# Side-chain replacements in a minibinder against YeeJ

The starting design was an 86-residue helical minibinder, set against the Big-1 domain of the inverse autotransporter adhesin YeeJ from Escherichia coli O157:H7. All structures and binding outcomes described here were computed, and none was measured.

Target sequence: QVTLNIPAQQVVTNNSDSVQLTATVKDPSNHPVAGITVNFTMPQDVAANFTLENNGIAITQANGEAHVTLKGKKAGTHTVTATLGNNNASDAQPVTFV

Starting binder sequence: SKEEKMEELKEELKKYLEQDNYEEFEKVLAEKAKDLIREFGLKAALKVLFALAEEFAGSEEKLKILQKGIKRLNEINEEVKEEENQ

Computed backbone of the complex, before any changes:
């Protein structure tokens, strides 16, 4: 199971201000799972307007969390997706750029 | 072969990962992982780190090193792209 968390704050479209994206991975017993590859993605039609740290790739750490930062140049509310490399489980959440 | 080179890279990285020695781990990335990226692309080198993450999922310190390694591989890939544009 994967849960994507994005801070609710608006991000400036200057490609310098950023927001941290966090994916939390837990097993069926609700325990954090370390060592899982997570791929964070923006919608394909706007992806060129955004920069994801490490091309959106991170590994869950001991607390089951994987993190990347996101910057961008396109205003609006966009859907970010976090996808697990081992089983393709995913979660999606909105982020707002102004 | 691609698989043999990936396994050789994995074993050398594993040696320094077992020591928690990021300094030597990074040197292997800058030389040998870079060669792998030139020949077979970034994804081949990333798969090596993903395999190590699975193997060492029980170690907080090693997972931190592997996350640094992902960042370093992306930087190295940009270096390779710049070399190819000259």
């Amino acid at each position: 199971q994967v849960t994507l968390n994005i801070p609710a704050q608006q991000v400036v479209t200057n490609n310098s201000d950023s927001v941290q994206l966090t994916a939390t991975v837990k097993d069926p017993s609700n325990h954090p799972v370390a060592g899982i590859t997570v791929n964070f993605t923006m919608p394909q039609d706007v992806a060129a307007n955004f920069t994801l740290e490490n091309n959106g790739i991170a590994i869950t750490q001991a607390n089951g969390e994987a993190h990347v930062t996101l910057k961008g140049k396109k205003a609006g509310t966009h859907t970010v997706t976090a996808t697990l490399g081992n089983n393709n489980a995913s979660d999606a959440q909105p982020v707002t750029f102004v | 072969s691609k698989e043999e080179k990936m396994e050789e890279l994995k074993e050398e990285l594993k040696k320094y990962l077992e020591q928690d020695n990021y300094e030597e781990f990074e040197k292997v990335l800058a030389e040998k992982a870079k060669d792998l990226i030139r020949e077979f692309g970034l994804k081949a080198a990333l798969k090596v780190l993903f395999a190590l993450a699975e193997e060492f999922a029980g170690s907080e310190e090693k997972l931190k090193i592997l996350q640094k390694g992902i960042k370093r591989l992306n930087e190295i890939n940009e270096e390779v792209k710049e070399e190819e544009n000259q």

The binder lay across the target's strands and adjoining loops. From helix 3, Phe50 rested on target Thr37 and Ile57, and Ala53 on Ile59. Along helix 4, Glu60 met target Ala62, Leu63 and Lys64 formed backbone hydrogen bonds with Gln61, and Gln67 bonded to the backbone of Ile59. Further along, Ile70, Lys71 and Asn74 gathered around target Asn54. Each step altered the running best, initially this design.

## 1. Binder position 50

Replacing phenylalanine 50 with tyrosine gave a variant predicted to bind far less strongly than the running best. Both rings lay against target Thr37 and Ile57, so the contacts did not explain the loss. The added hydroxyl may have been costly to bury beside isoleucine.

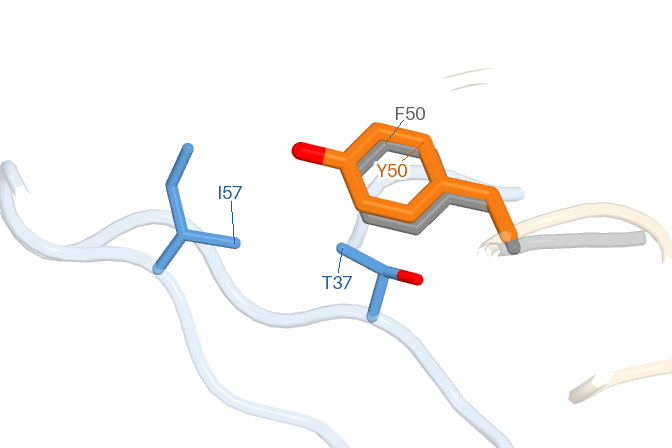
Phenylalanine 50 to tyrosine near target Thr37 and Ile57, with the old side chain gray, the new one orange and target residues blue. In every panel, a dashed line is a polar contact in that particular model; some don't hold up in repeat predictions, and the text doesn't count them.

## 2. Binder position 63

The leucine 63 to tyrosine variant greatly underperformed the running best in predicted binding. Leucine had fitted against target Ala34, Gly35 and Gln61, whereas the variant could not be placed reliably. A large ring probably lacked room so near the target's backbone.

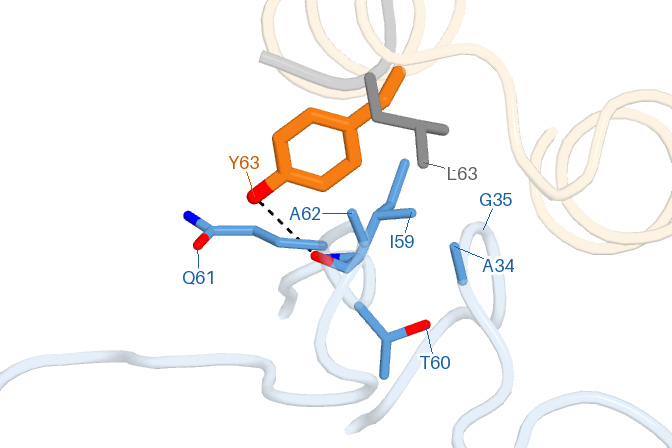
Leucine 63 to tyrosine beside target Ala34, Gly35 and Ile59 through Ala62.

## 3. Binder positions 50 and 63

Phenylalanine 50 to aspartate, with leucine 63 to methionine, sharply reduced predicted binding. No dependable binding arrangement emerged. Aspartate put a charge where a ring had covered target Ile57, and methionine removed leucine's branching, but their effects could not be separated.

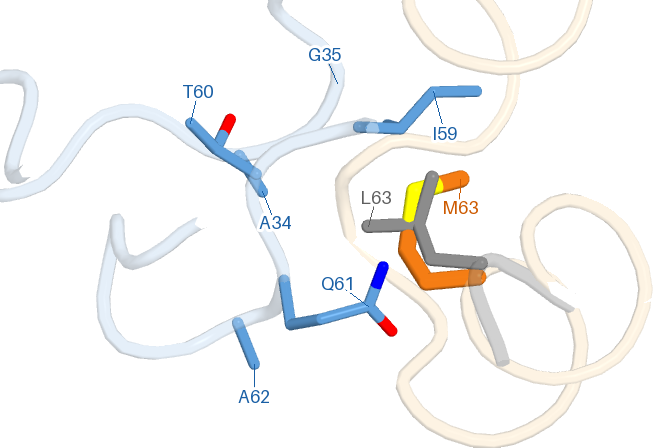
Leucine 63 to methionine beside target Ala34, Gly35 and Ile59 through Ala62.

## 4. Binder positions 50 and 54

Once phenylalanine 50 to tyrosine and glutamate 54 to aspartate were made, the modelled interaction was weakened. Tyrosine kept the ring's contacts, and either acid only grazed target Gly35. The loss was milder than with tyrosine alone, for no reason evident in the contacts.

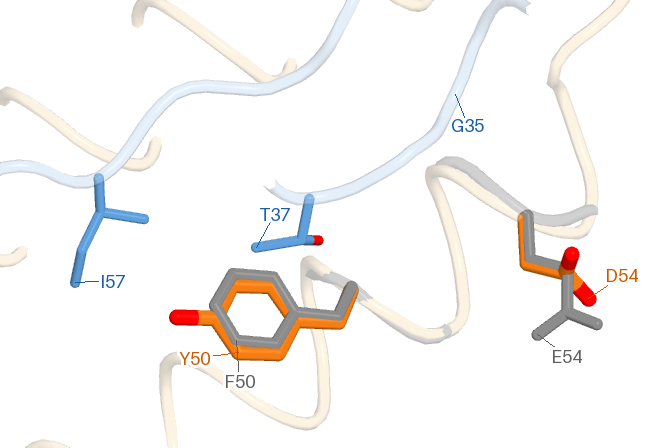
Phenylalanine 50 to tyrosine and glutamate 54 to aspartate, with target Gly35, Thr37 and Ile57.

## 5. Binder positions 54 and 63

With glutamate 54 to aspartate and leucine 63 to aspartate, the variant was expected to bind much less strongly than the running best. Its position on the target was uncertain. Burying a charge against target Ala34 and Gly35 seemed the likelier cause, though it was not tested alone.

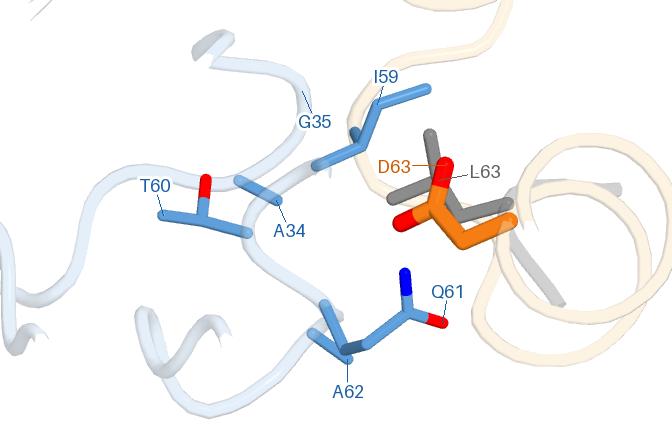
Leucine 63 to aspartate, laid onto the earlier design's pose, with target Ala34, Gly35 and Ile59 through Ala62.

## 6. Binder position 50

The phenylalanine 50 to histidine variant fell far behind the running best in computed binding. Histidine gained a hydrogen bond to target Thr37 but left Ile57, while binder Ile70 lost target Asn54. The bond apparently could not compensate for a more polar ring at this site.

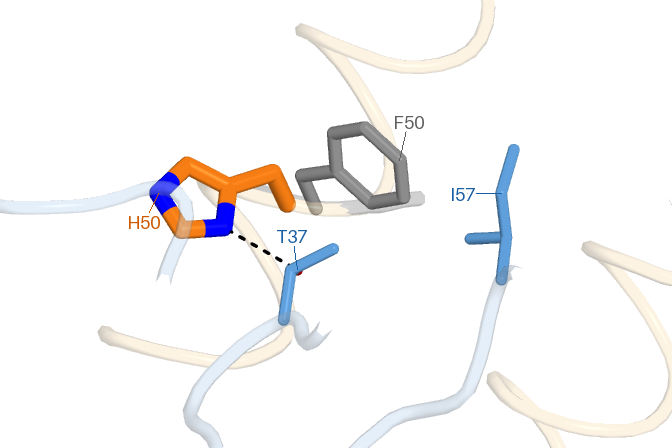
Phenylalanine 50 to histidine near target Thr37 and Ile57.

## 7. Binder positions 46 and 53

Leucine 46 to phenylalanine, with alanine 53 to leucine, greatly reduced predicted binding. Leu46 had skimmed target Ile57, and Ala53 had sat against Ile59. The variant found no reliable placement, perhaps because one or both larger side chains held helix 3 off the strands.

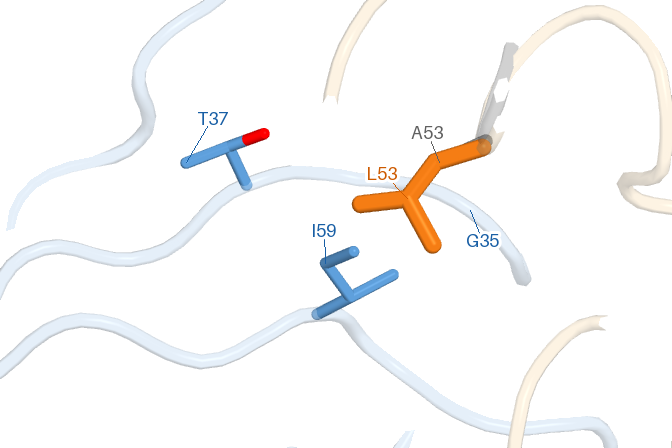
Alanine 53 to leucine, laid onto the earlier design's pose, with target Gly35, Thr37 and Ile59.

## 8. Binder positions 45 and 63

After alanine 45 to valine and leucine 63 to isoleucine, the modelled interaction was severely undermined. The variant's placement was unresolved. Ala45 had made no lasting target contact, so suspicion fell on isoleucine, whose branch nearer the backbone may have fitted poorly against target Gly35 and Gln61.

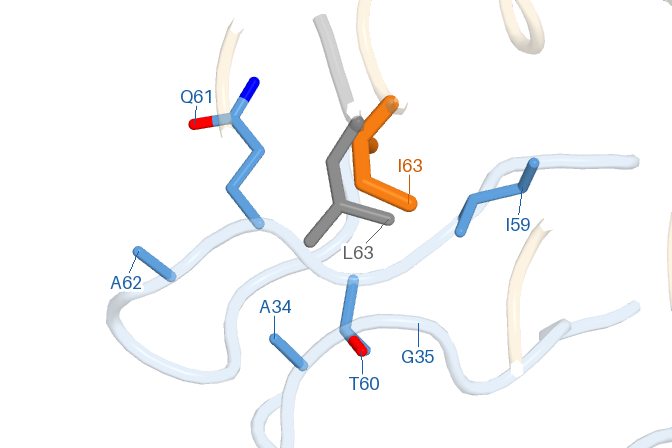
Leucine 63 to isoleucine beside target Ala34, Gly35 and Ile59 through Ala62.

## 9. Binder positions 64 and 66

The variant carrying lysine 64 to glutamate and leucine 66 to tyrosine was predicted to bind far less strongly than the running best. It had no trustworthy bound arrangement. Either the reversed charge near target Gln61 or a bulky ring where leucine had brushed Ile59 could have been responsible.

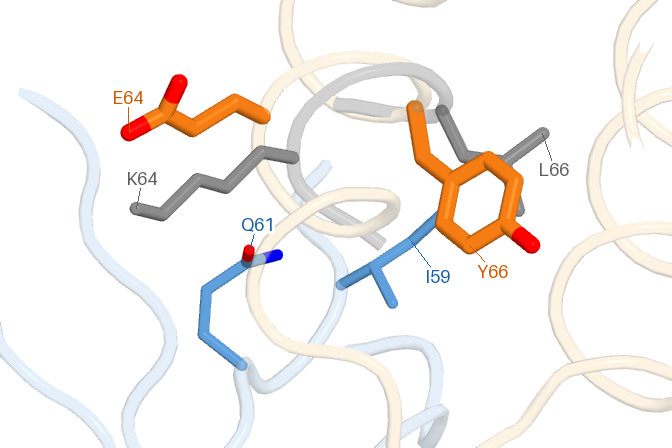
Leucine 66 to tyrosine and lysine 64 to glutamate, laid onto the earlier design's pose, with target Ile59 and Gln61.

## 10. Binder positions 50 and 60

Combining phenylalanine 50 to tyrosine with glutamate 60 to isoleucine left predicted binding far below the running best. Both positions kept their partners, but binder Lys64 lost its backbone bond with target Gln61, and Ile70 left target Asn54. Tyrosine alone had already been costly, leaving isoleucine's share unclear.

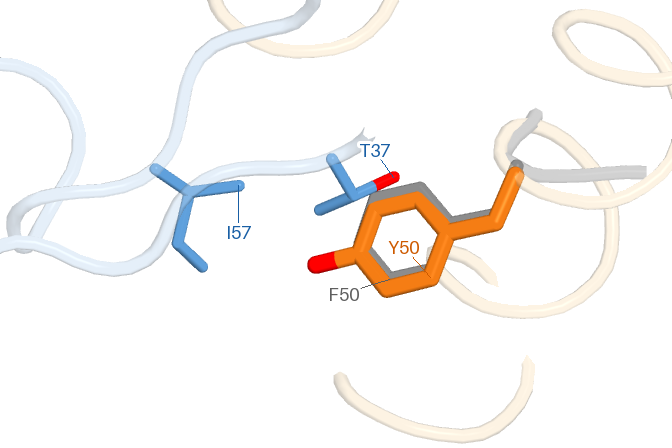
Phenylalanine 50 to tyrosine near target Thr37 and Ile57.

## 11. Binder positions 45 and 71

Alanine 45 to valine, with lysine 71 to serine, enhanced predicted binding, and this variant became the running best. Valine made no steady target contact, while serine hydrogen-bonded to target Asn54, which lysine had only leaned on. Binder Gln67 gained packing against target Ile59, as Leu63 left Gly35 and Ile70 left Ile57. A short hydroxyl plausibly suited the asparagine amide, although serine was not tested alone.

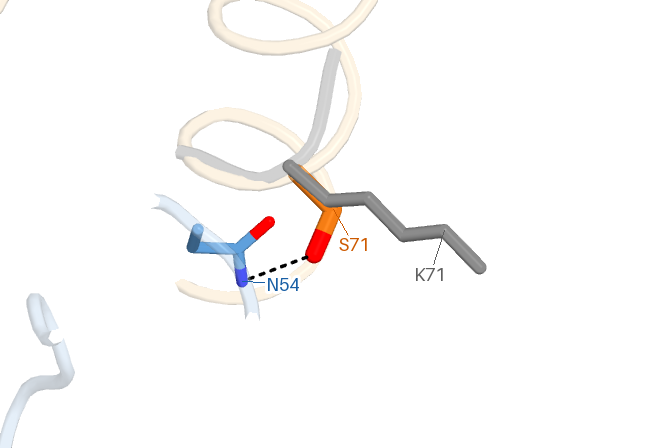
Lysine 71 to serine beside target Asn54.

## 12. Binder position 50

Once phenylalanine 50 was changed to leucine, the modelled interaction was strengthened, and the replacement was carried forward. Leucine kept target Thr37 while binder Leu46 took over Ile57, although Ala53 lost a contact with target Gly35. A smaller, still nonpolar side chain may have let helix 3 settle more favorably.

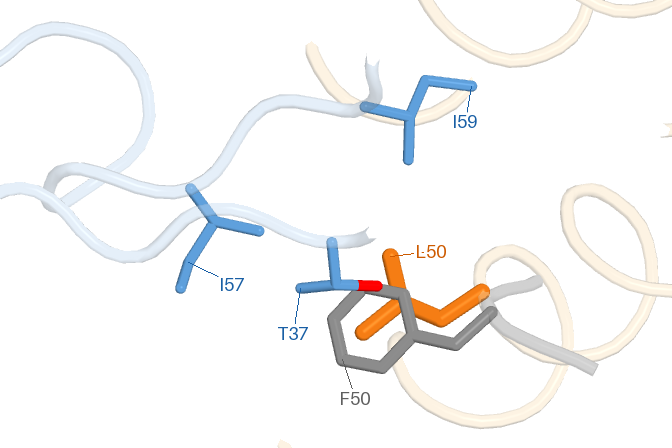
Phenylalanine 50 to leucine near target Thr37, Ile57 and Ile59.

## 13. Binder position 60

The glutamate 60 to leucine variant was computed to bind much less strongly than the running best. Leucine still touched target Ala62, but binder Leu63 lost its backbone bond with target Gln61. A neighboring bond had also vanished with isoleucine here, suggesting that glutamate helped position this end of helix 4.

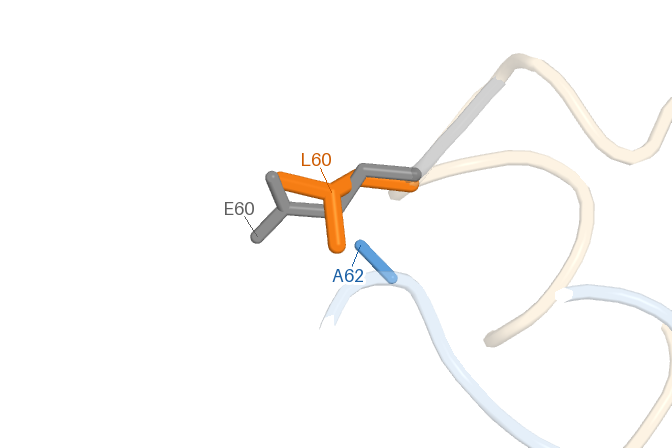
Glutamate 60 to leucine beside target Ala62.

## 14. Binder positions 54 and 74

With glutamate 54 to glycine and asparagine 74 to serine, predicted binding roughly paralleled the running best, which was retained. Binder position 54 remained marginal to target Gly35. Serine hydrogen-bonded to target Asn54, whereas asparagine had bonded to Asn55, possibly an even exchange.

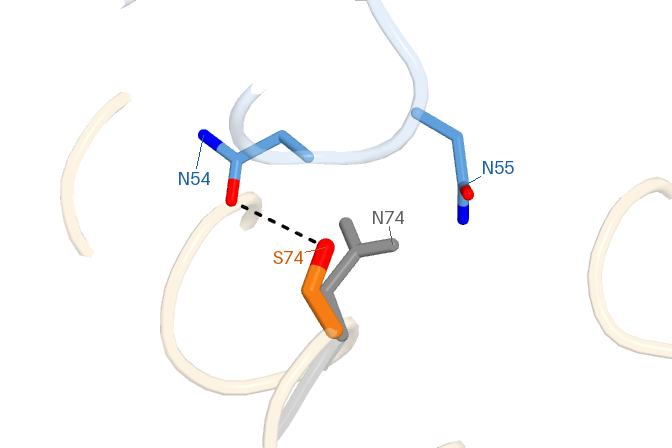
Asparagine 74 to serine beside target Asn54 and Asn55.

## 15. Binder positions 46 and 66

Leucine 46 to arginine, with leucine 66 to methionine, steeply reduced predicted binding. Arginine still lay on target Ile57, and methionine only brushed Ile59, which gained contact with binder Leu50 but lost Gln67's packing. A charge beside nonpolar Ile57 was a plausible cause, though neither replacement was isolated.

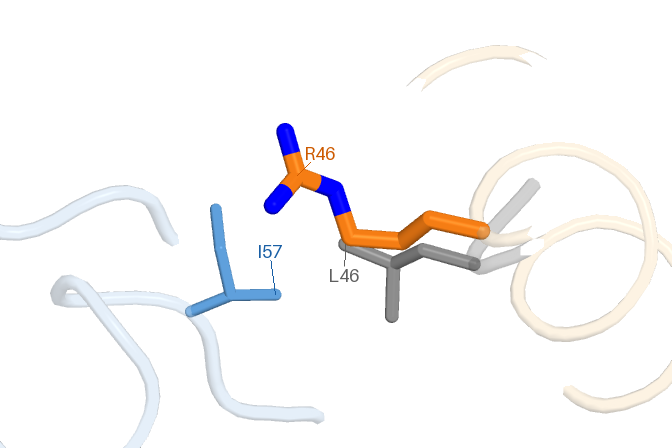
Leucine 46 to arginine beside target Ile57.

## 16. Binder positions 65 and 74

After isoleucine 65 to glutamate and asparagine 74 to phenylalanine, the modelled interaction was strengthened, and both were kept. Position 65 stayed clear of the target. Phenylalanine gave up a hydrogen bond but covered target Asn54 and Asn55, perhaps because a flat ring suited their amides. Binder Ala53 and Ala57 gained target Gly35 and Ala34, respectively, while Ile70 left Asn54. Neither replacement could be credited alone.

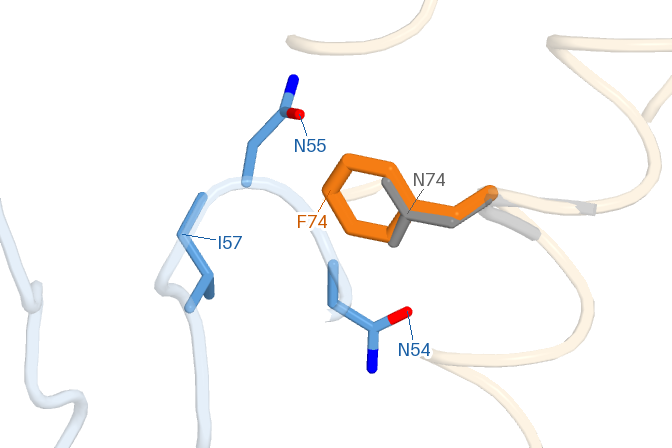
Asparagine 74 to phenylalanine near target Asn54, Asn55 and Ile57.

## The final design and the target's preferences

The best design came from step 16 and carried Val45, Leu50, Glu65, Ser71 and Phe74. It was predicted to bind far better than the start, with a confidently modelled interface.

Final binder sequence: SKEEKMEELKEELKKYLEQDNYEEFEKVLAEKAKDLIREFGLKAVLKVLLALAEEFAGSEEKLKELQKGISRLFEINEEVKEEENQ

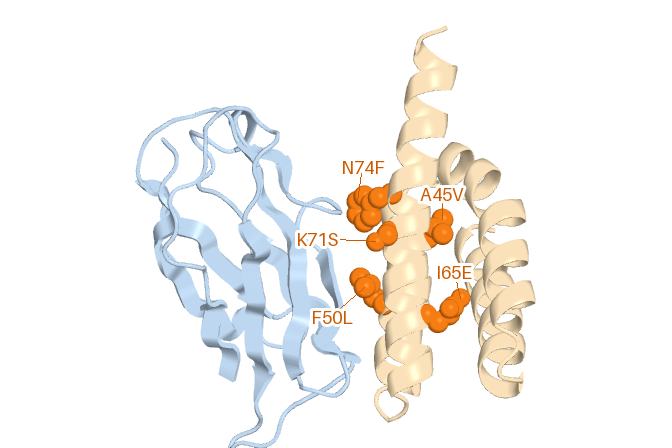
The whole final complex, with the target pale blue, the binder pale orange and side chains differing from the start as orange spheres.

The predictions favored modest nonpolar side chains over the target's strands: binder Leu46 on Ile57, Leu50 on Thr37, and Ala53 and Ile70 on Ile59. Around target Gln61 and Ala62, they favored keeping binder Glu60, Leu63 and Lys64. Binder Gln67 supplied a bond to the target's Ile59 backbone, though it was never varied. At target Asn54 and Asn55, the favored design offered a small hydrogen-bonding residue at 71 and an aromatic ring at 74, each introduced alongside another replacement.

The clearest things to avoid were polar rings at binder position 50, leucine at 60 and tyrosine at 63. Evidence from paired replacements also argued, less firmly, against any other departure from Leu63, charge or a ring at 46, and added bulk at 53 or 66.